The target was a DUF4240 domain-containing protein from Chitinophaga, or possibly one domain of it. Its site was a mostly helical surface with adjoining loops, offering aromatic, polar and charged side chains. The binder was a 64-residue minibinder with three helices. No affinity was measured, and every structure and outcome described here is a computed prediction.

Target sequence: MNMQAIFDHFNTHQEIPVDDVTWMIANKLEVYNALQVRTNRNFAIRLLASLVDLRKTYMHDIGIQDIAFGCLMVALHRQIGDCLLVWKAKNTDFDTYCGVDIELVPFMGLPATIAYLKTNTDPDAAKALTYIAGCDEEEDFGDLDRYYAHNDQHWFMTM

Starting binder sequence: GRIFFLDVVKGLSEEEYEIGRKLYDEVAKEADKVIKDSMSREERFKLHNKYLLKMAKRLIEKLK

In the starting model, the binder's first helix and the loop before it lay by target I64 and D95. Its second and third helices met target D93 to C98, while the loop between them and the start of the third reached toward target Y131 and D140. Each variant was built on the working design, the best up to that point, and compared with it. All swaps refer to binder residues.

## Variant 1

E14M, Y24L, A28W and A31L together seemed to hurt predicted binding, and the variant could not be placed confidently on the target. Binder Y24 had hydrogen-bonded to target D93, D95 and the backbone of F94 and D95, which a leucine side chain cannot do. Binder A28 and A31 had rested against target F94, where larger residues may have been crowded, while E14 had only grazed target Y58. The starting design was retained.

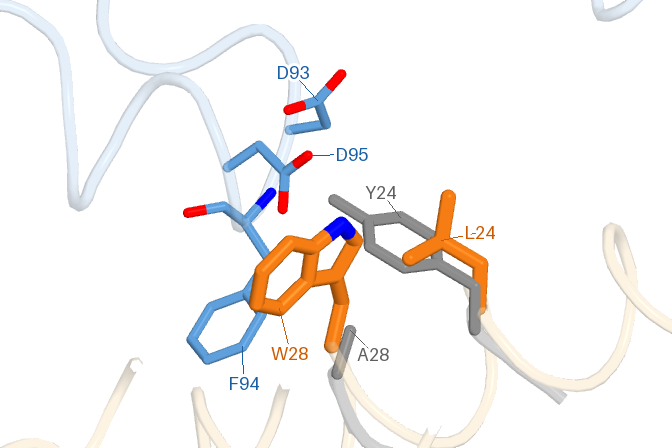
Y24L and A28W overlaid on the earlier pose by target D93, F94 and D95, with old side chains gray, new ones orange and target residues blue. Only one of the repeated predictions is pictured each time, with dashes for its possible hydrogen bonds; the text follows the consensus of the predictions, so the two can differ.

## Variant 2

The pair D37L and R41Q was likely beneficial for binding and entered the working design. In the binder's loop, D37 had hydrogen-bonded to target Y97 and touched Y131; leucine instead nestled among target W87, Y97, K127, T130 and Y131. This largely aromatic patch plausibly suited a nonpolar side chain better than a carboxylate. At binder position 41, glutamine gave up a salt bridge to target E103 but hydrogen-bonded to Y131 and D140. Neither swap was tested alone.

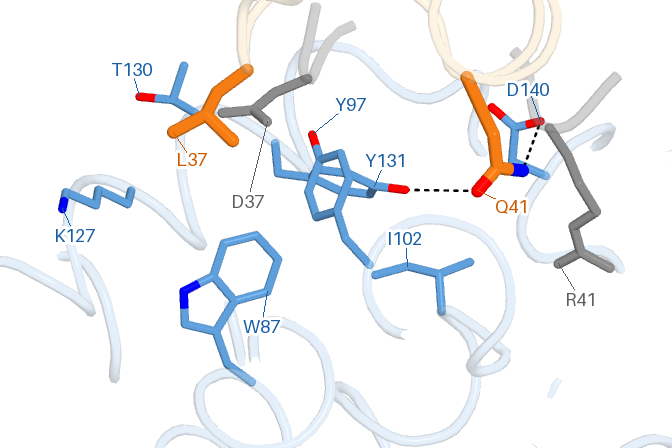
D37L and R41Q with target W87, Y97, K127, T130, Y131 and D140.

## Variant 3

For predicted binding, F4Y with Q41R was beneficial, and both were carried forward. The restored binder arginine formed salt bridges with target E103 and D140, an acidic pair to which glutamine could offer no charge. Binder Y4 kept the phenylalanine's packing on target I64, D95 and G99 but not C98, and binder R2 lost its hydrogen bond to the C98 backbone. The charge pairing was the more evident explanation, though it was not isolated.

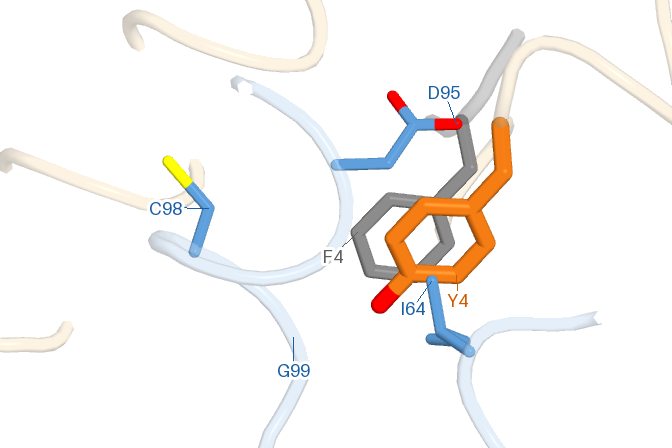
F4Y beside target I64, D95, C98 and G99.

## Variant 4

The K10A variant was predicted to be a far worse binder than the working design and was set aside. Binder K10, in the loop after the first helix, had made no lasting contact with the target, yet the alanine variant had no reliable bound position. The contacts did not explain this; an effect on the binder's own shape was possible.

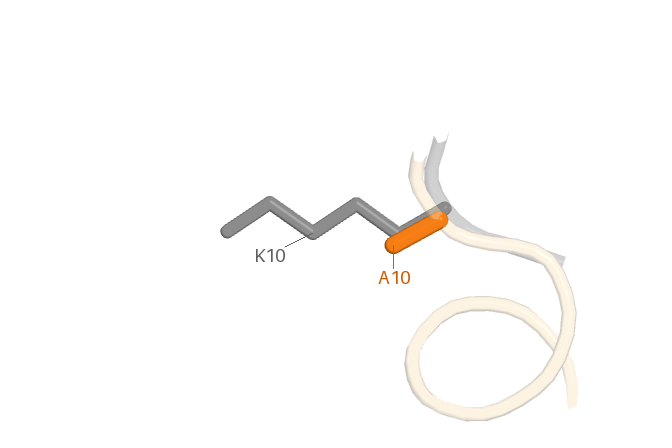
K10A overlaid on the earlier pose, with no target residue near enough to draw.

## Variant 5

Following L6M, the target was expected to be bound better, and the swap was kept. Both leucine and methionine at this first-helix position lay against target H60, and binder Y4 regained its contact with target C98. The more flexible methionine may have let this end of the binder settle more closely.

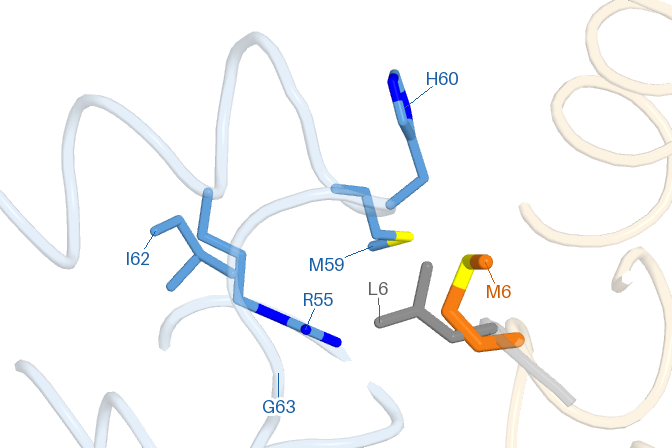
L6M near target R55, M59, H60, I62 and G63.

## Variant 6

When M6Y and S38T were modeled, the stability of the complex was essentially unaffected, so the working design stood. Binder Y6 still lay on target H60, and T38 packed against target G134, which serine had only brushed. Elsewhere, binder R21 and Y24 gained hydrogen bonds to the target K56 backbone and D93, while binder Y24 and I35 slipped off target F94. Gains and losses may have cancelled.

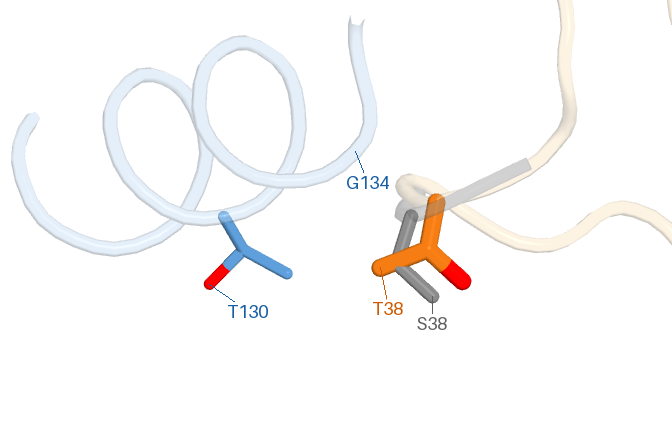
S38T beside target T130 and G134.

## Variant 7

F45V and H48V appeared to hurt predicted binding severely, leaving no credible complex, and were dropped. On the binder's third helix, F45 had covered target C98, while H48 had packed on target F94, D95 and C98 and hydrogen-bonded to D95. Valine is shorter than either, cannot form that bond and favors helices poorly, any of which could have contributed.

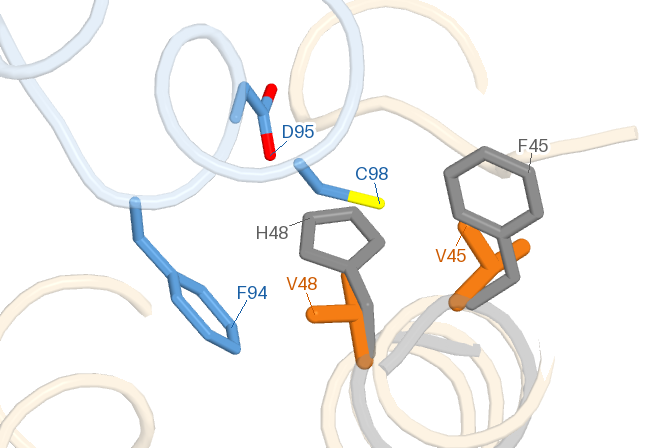
H48V and F45V overlaid on the earlier pose by target F94, D95 and C98.

## Variant 8

L37M with H48L was likely to be highly detrimental to binding and was not adopted. The model no longer settled on a bound arrangement. Methionine preserved the nonpolar character of binder L37, which had sat against target W87, K127, T130 and Y131. Leucine at binder position 48 removed the hydrogen bond to target D95, making it the likelier cause, although the two were not separated.

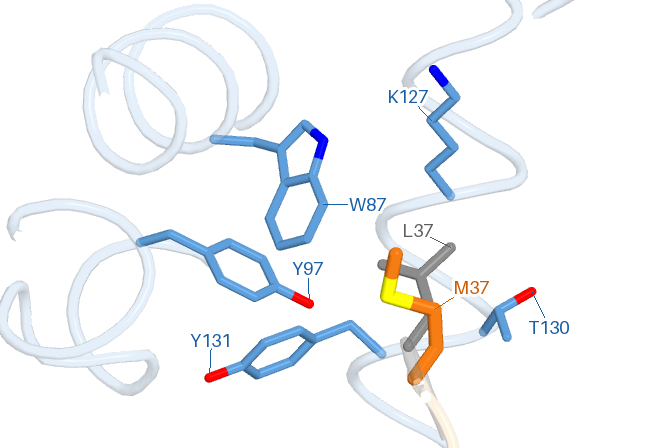
L37M overlaid on the earlier pose among target W87, Y97, K127, T130 and Y131.

## Variant 9

In the prediction, the combination of F5H, A28G, L37V and F45L was strongly detrimental, with no dependable placement on the target, and it was discarded. Binder F5 had lain on target M59, A28 on F94, L37 on the patch around W87 and Y131, and F45 on C98. Each swap reduced nonpolar surface at a contact, and glycine may also have loosened the second helix.

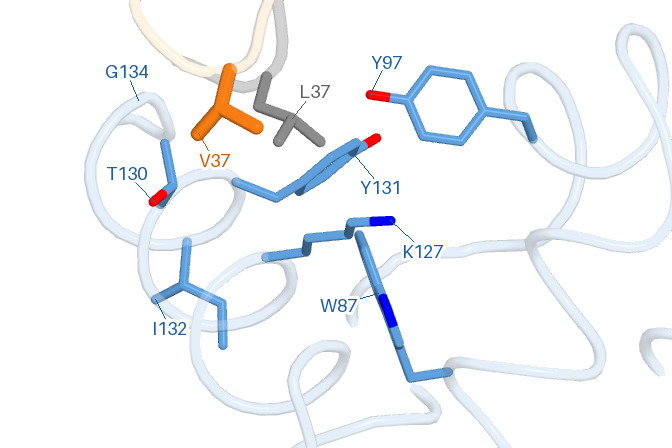
L37V overlaid on the earlier pose near target W87, Y97, K127, T130 and Y131.

## Variant 10

The variant bearing Y4T and R41A was computed to be a much poorer binder and was not kept. Binder Y4 had spread over target I64, D95, C98 and G99, and R41 had paired with target E103 and D140. Two short side chains probably could not reach these surfaces at opposite ends of the interface, and the binder's position became uncertain.

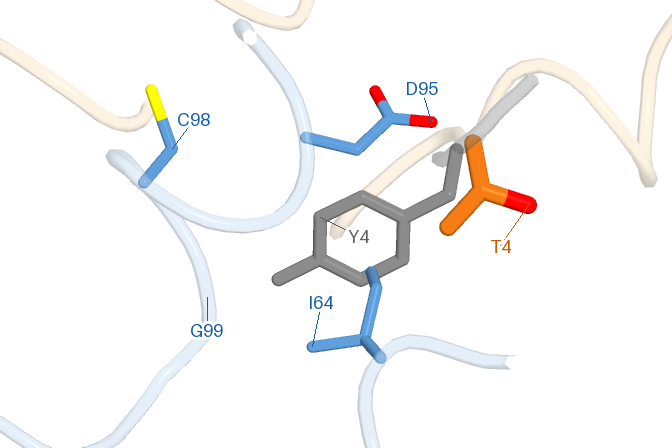
Y4T by target I64, D95, C98 and G99.

## Variant 11

After R41K and H48Y, the target was expected to be bound far less well, and the working design was unchanged. No convincing complex emerged. Lysine kept the positive charge that binder R41 had presented to target E103 and D140, though with less reach. Tyrosine may have been too long to fit against target F94 and C98 while bonding to D95, as binder H48 had done.

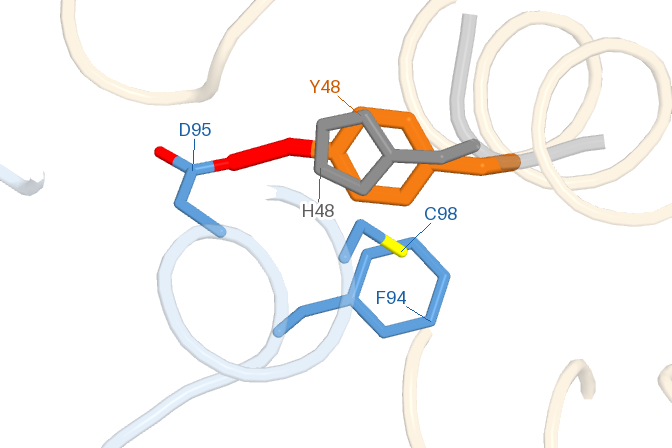
H48Y by target F94, D95 and C98.

## Variant 12

Modeling R44W greatly destabilized the complex, and the swap was rejected. Binder R44, on the third helix, had packed on and hydrogen-bonded to target Y131; with tryptophan, no trustworthy pose remained. This single change suggested that a broad, rigid ring fitted poorly where a flexible chain with a polar tip had been.

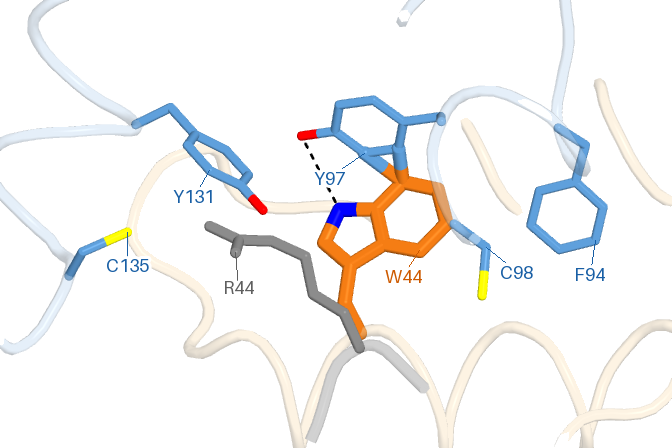
R44W among target F94, Y97, C98, Y131 and C135.

## Variant 13

A31P and L37H seemed to harm predicted binding greatly and were left behind. Binder A31 had touched target F94 from the second helix, which proline would tend to distort. Histidine put a polar ring where binder L37 had met target W87, K127, T130 and Y131. Either could have accounted for the lack of a well-defined complex.

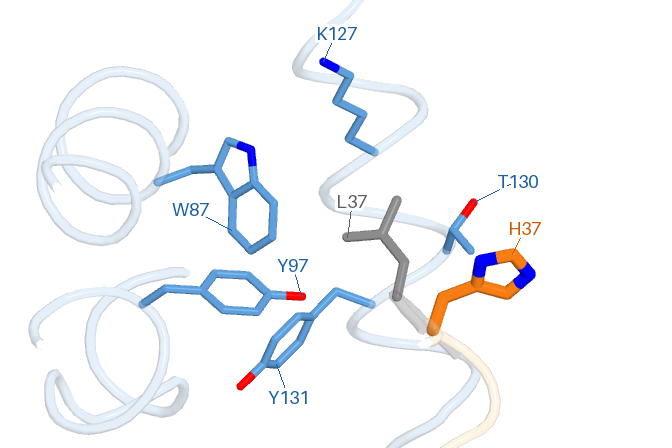
L37H overlaid on the earlier pose among target W87, Y97, K127, T130 and Y131.

## Variant 14

E18A with I35L was likely favorable for binding, and both joined the working design. Binder position 18 had no steady contact before or after, though alanine generally supports a helix. In the loop, binder L35 lay on target Y97, whereas isoleucine had touched F94. Binder L47 picked up target F94, R44 met C98 and Y24 bonded to D93, while Y4 and F45 left C98 and Y24 stopped packing on F94. This reshuffling did not single out a cause.

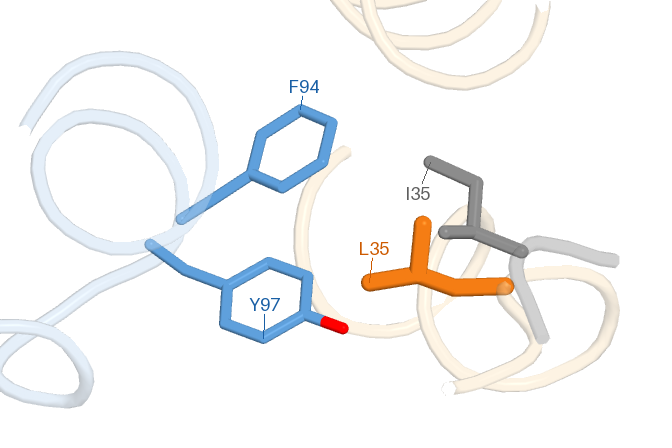
I35L beside target F94 and Y97.

## Variant 15

For modeled binding, R2E, Y24R, A31D and Y51Q were together very damaging, and none was retained. The variant found no secure position. Binder R2 had bonded to the target C98 backbone, and Y24 had made hydrogen bonds across target D93 to D95. Binder A31 and Y51 had both packed on target F94, so their replacements probably surrounded a nonpolar ring with unsuitable polar groups.

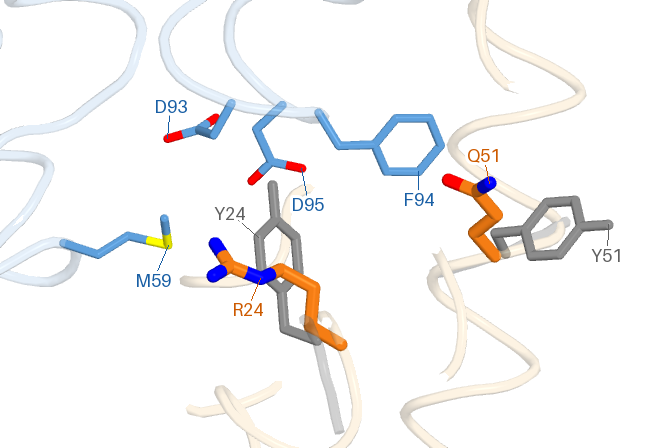
Y24R and Y51Q overlaid on the earlier pose by target M59, D93, F94 and D95.

## Variant 16

The Y17I and R21K variant was a far weaker predicted binder and was passed over. On the second helix, binder Y17 had packed on and hydrogen-bonded to target H60, whereas isoleucine made no steady contact. Binder K21 still lay on target M59, as arginine had. Farther away, binder Y24 lost its bond to target D93, L37 left W87, and R41 exchanged its D140 salt bridge for a backbone hydrogen bond, suggesting that the whole binder had shifted.

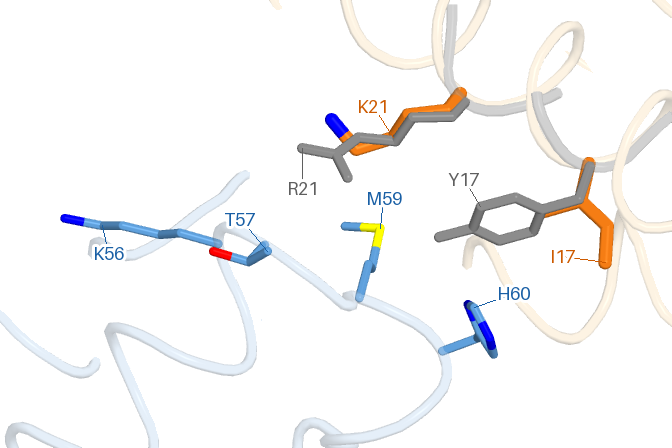
R21K and Y17I near target K56, T57, M59 and H60.

## Variant 17

With Y17I, E42K, R44E and L52M, the target was expected to be bound better, and all four were carried forward. This time binder I17 packed on target H60, so isoleucine alone was unlikely to explain the previous result. Binder E44 retained the arginine's packing on target Y97, C98 and Y131 and its hydrogen bond to Y131, suggesting that positive charge was unnecessary there. Binder M52 stayed on target F94, and the previously uninvolved position 42 came just within reach of target E139, whose charge complements lysine.

Binder R2, F5 and M6 added packing on target C98, H60 and G63, respectively. Binder R41 lost both salt bridges and Y24 its bond to the target D95 side chain, so those interactions appeared dispensable in this setting.

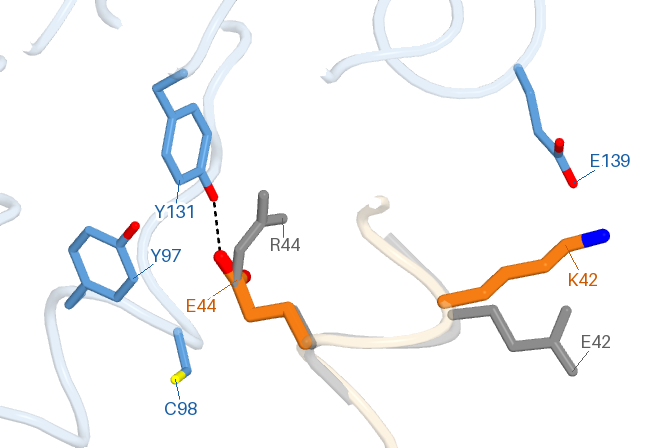
R44E and E42K with target Y97, C98, Y131 and E139.

## Variant 18

When A31W was modeled, the complex was destabilized, so alanine was kept. The tryptophan reached target Y97 as well as F94, and binder Y24 regained its bond to target D95, but binder L37 lost contact with target W87 and Y131. The added bulk may have levered the neighboring loop away from that patch.

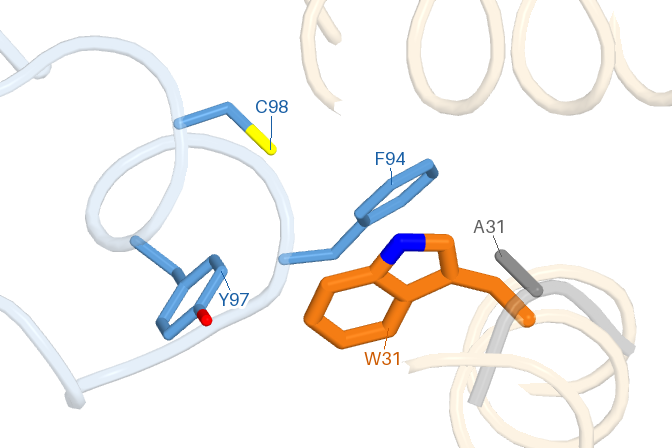
A31W beside target F94, Y97 and C98.

## Variant 19

I17V and Y24F seemed to matter little for predicted binding, and the working design stayed as it was. Binder V17 still touched target H60. Binder F24 lacked the tyrosine's hydrogen bonds to target D93 and the F94 and D95 backbone, but packed on M59, D93, F94 and D95. The ring's packing may have compensated for the missing hydroxyl.

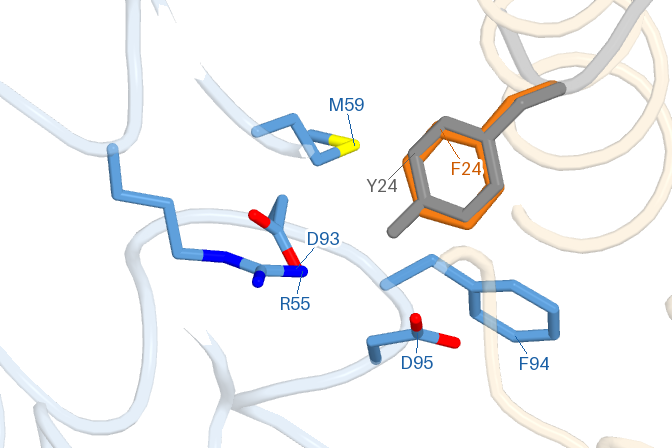
Y24F among target R55, M59, D93, F94 and D95.

## The final design and the target's preferences

Variant 17 was the best overall, with a confidently modeled interface and far better predicted binding than the start. It carried F4Y, L6M, Y17I, E18A, I35L, D37L, E42K, R44E and L52M.

Final binder sequence: GRIYFMDVVKGLSEEEIAIGRKLYDEVAKEADKVLKLSMSRKEEFKLHNKYMLKMAKRLIEKLK

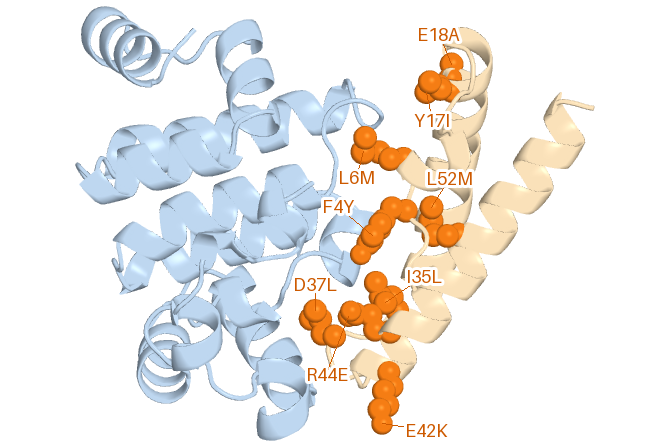
The whole final complex, with the target pale blue, the binder pale orange and side chains that differ from the start as orange spheres.

The predictions favored enclosing target F94 with small residues at binder positions 28 and 31 and larger ones at 48, 51 and 52. Near target D95, they favored aromatic rings at binder positions 4 and 24, with the hydroxyl at 24 apparently optional, and histidine at 48. Every replacement of that histidine fared much worse, although always alongside another swap.

On one flank, the models preferred binder leucines at 35 and 37 against target Y97 and the W87 and Y131 patch. They also favored arginine at 41, which finally lay on target Y131, C135 and D140, and a flexible polar residue of either charge at 44, bonded to Y131. On the other flank, binder F5, M6, I17 and R21 covered target M59 and H60, with methionine predicted to surpass leucine at 6.

The clearest things to avoid, each tested alone, were tryptophan at binder position 31 or 44 and alanine in place of binder K10. Less certainly, the predictions disfavored shrinking the nonpolar contacts, putting proline or glycine in the second helix, and placing new charged or polar groups against target F94.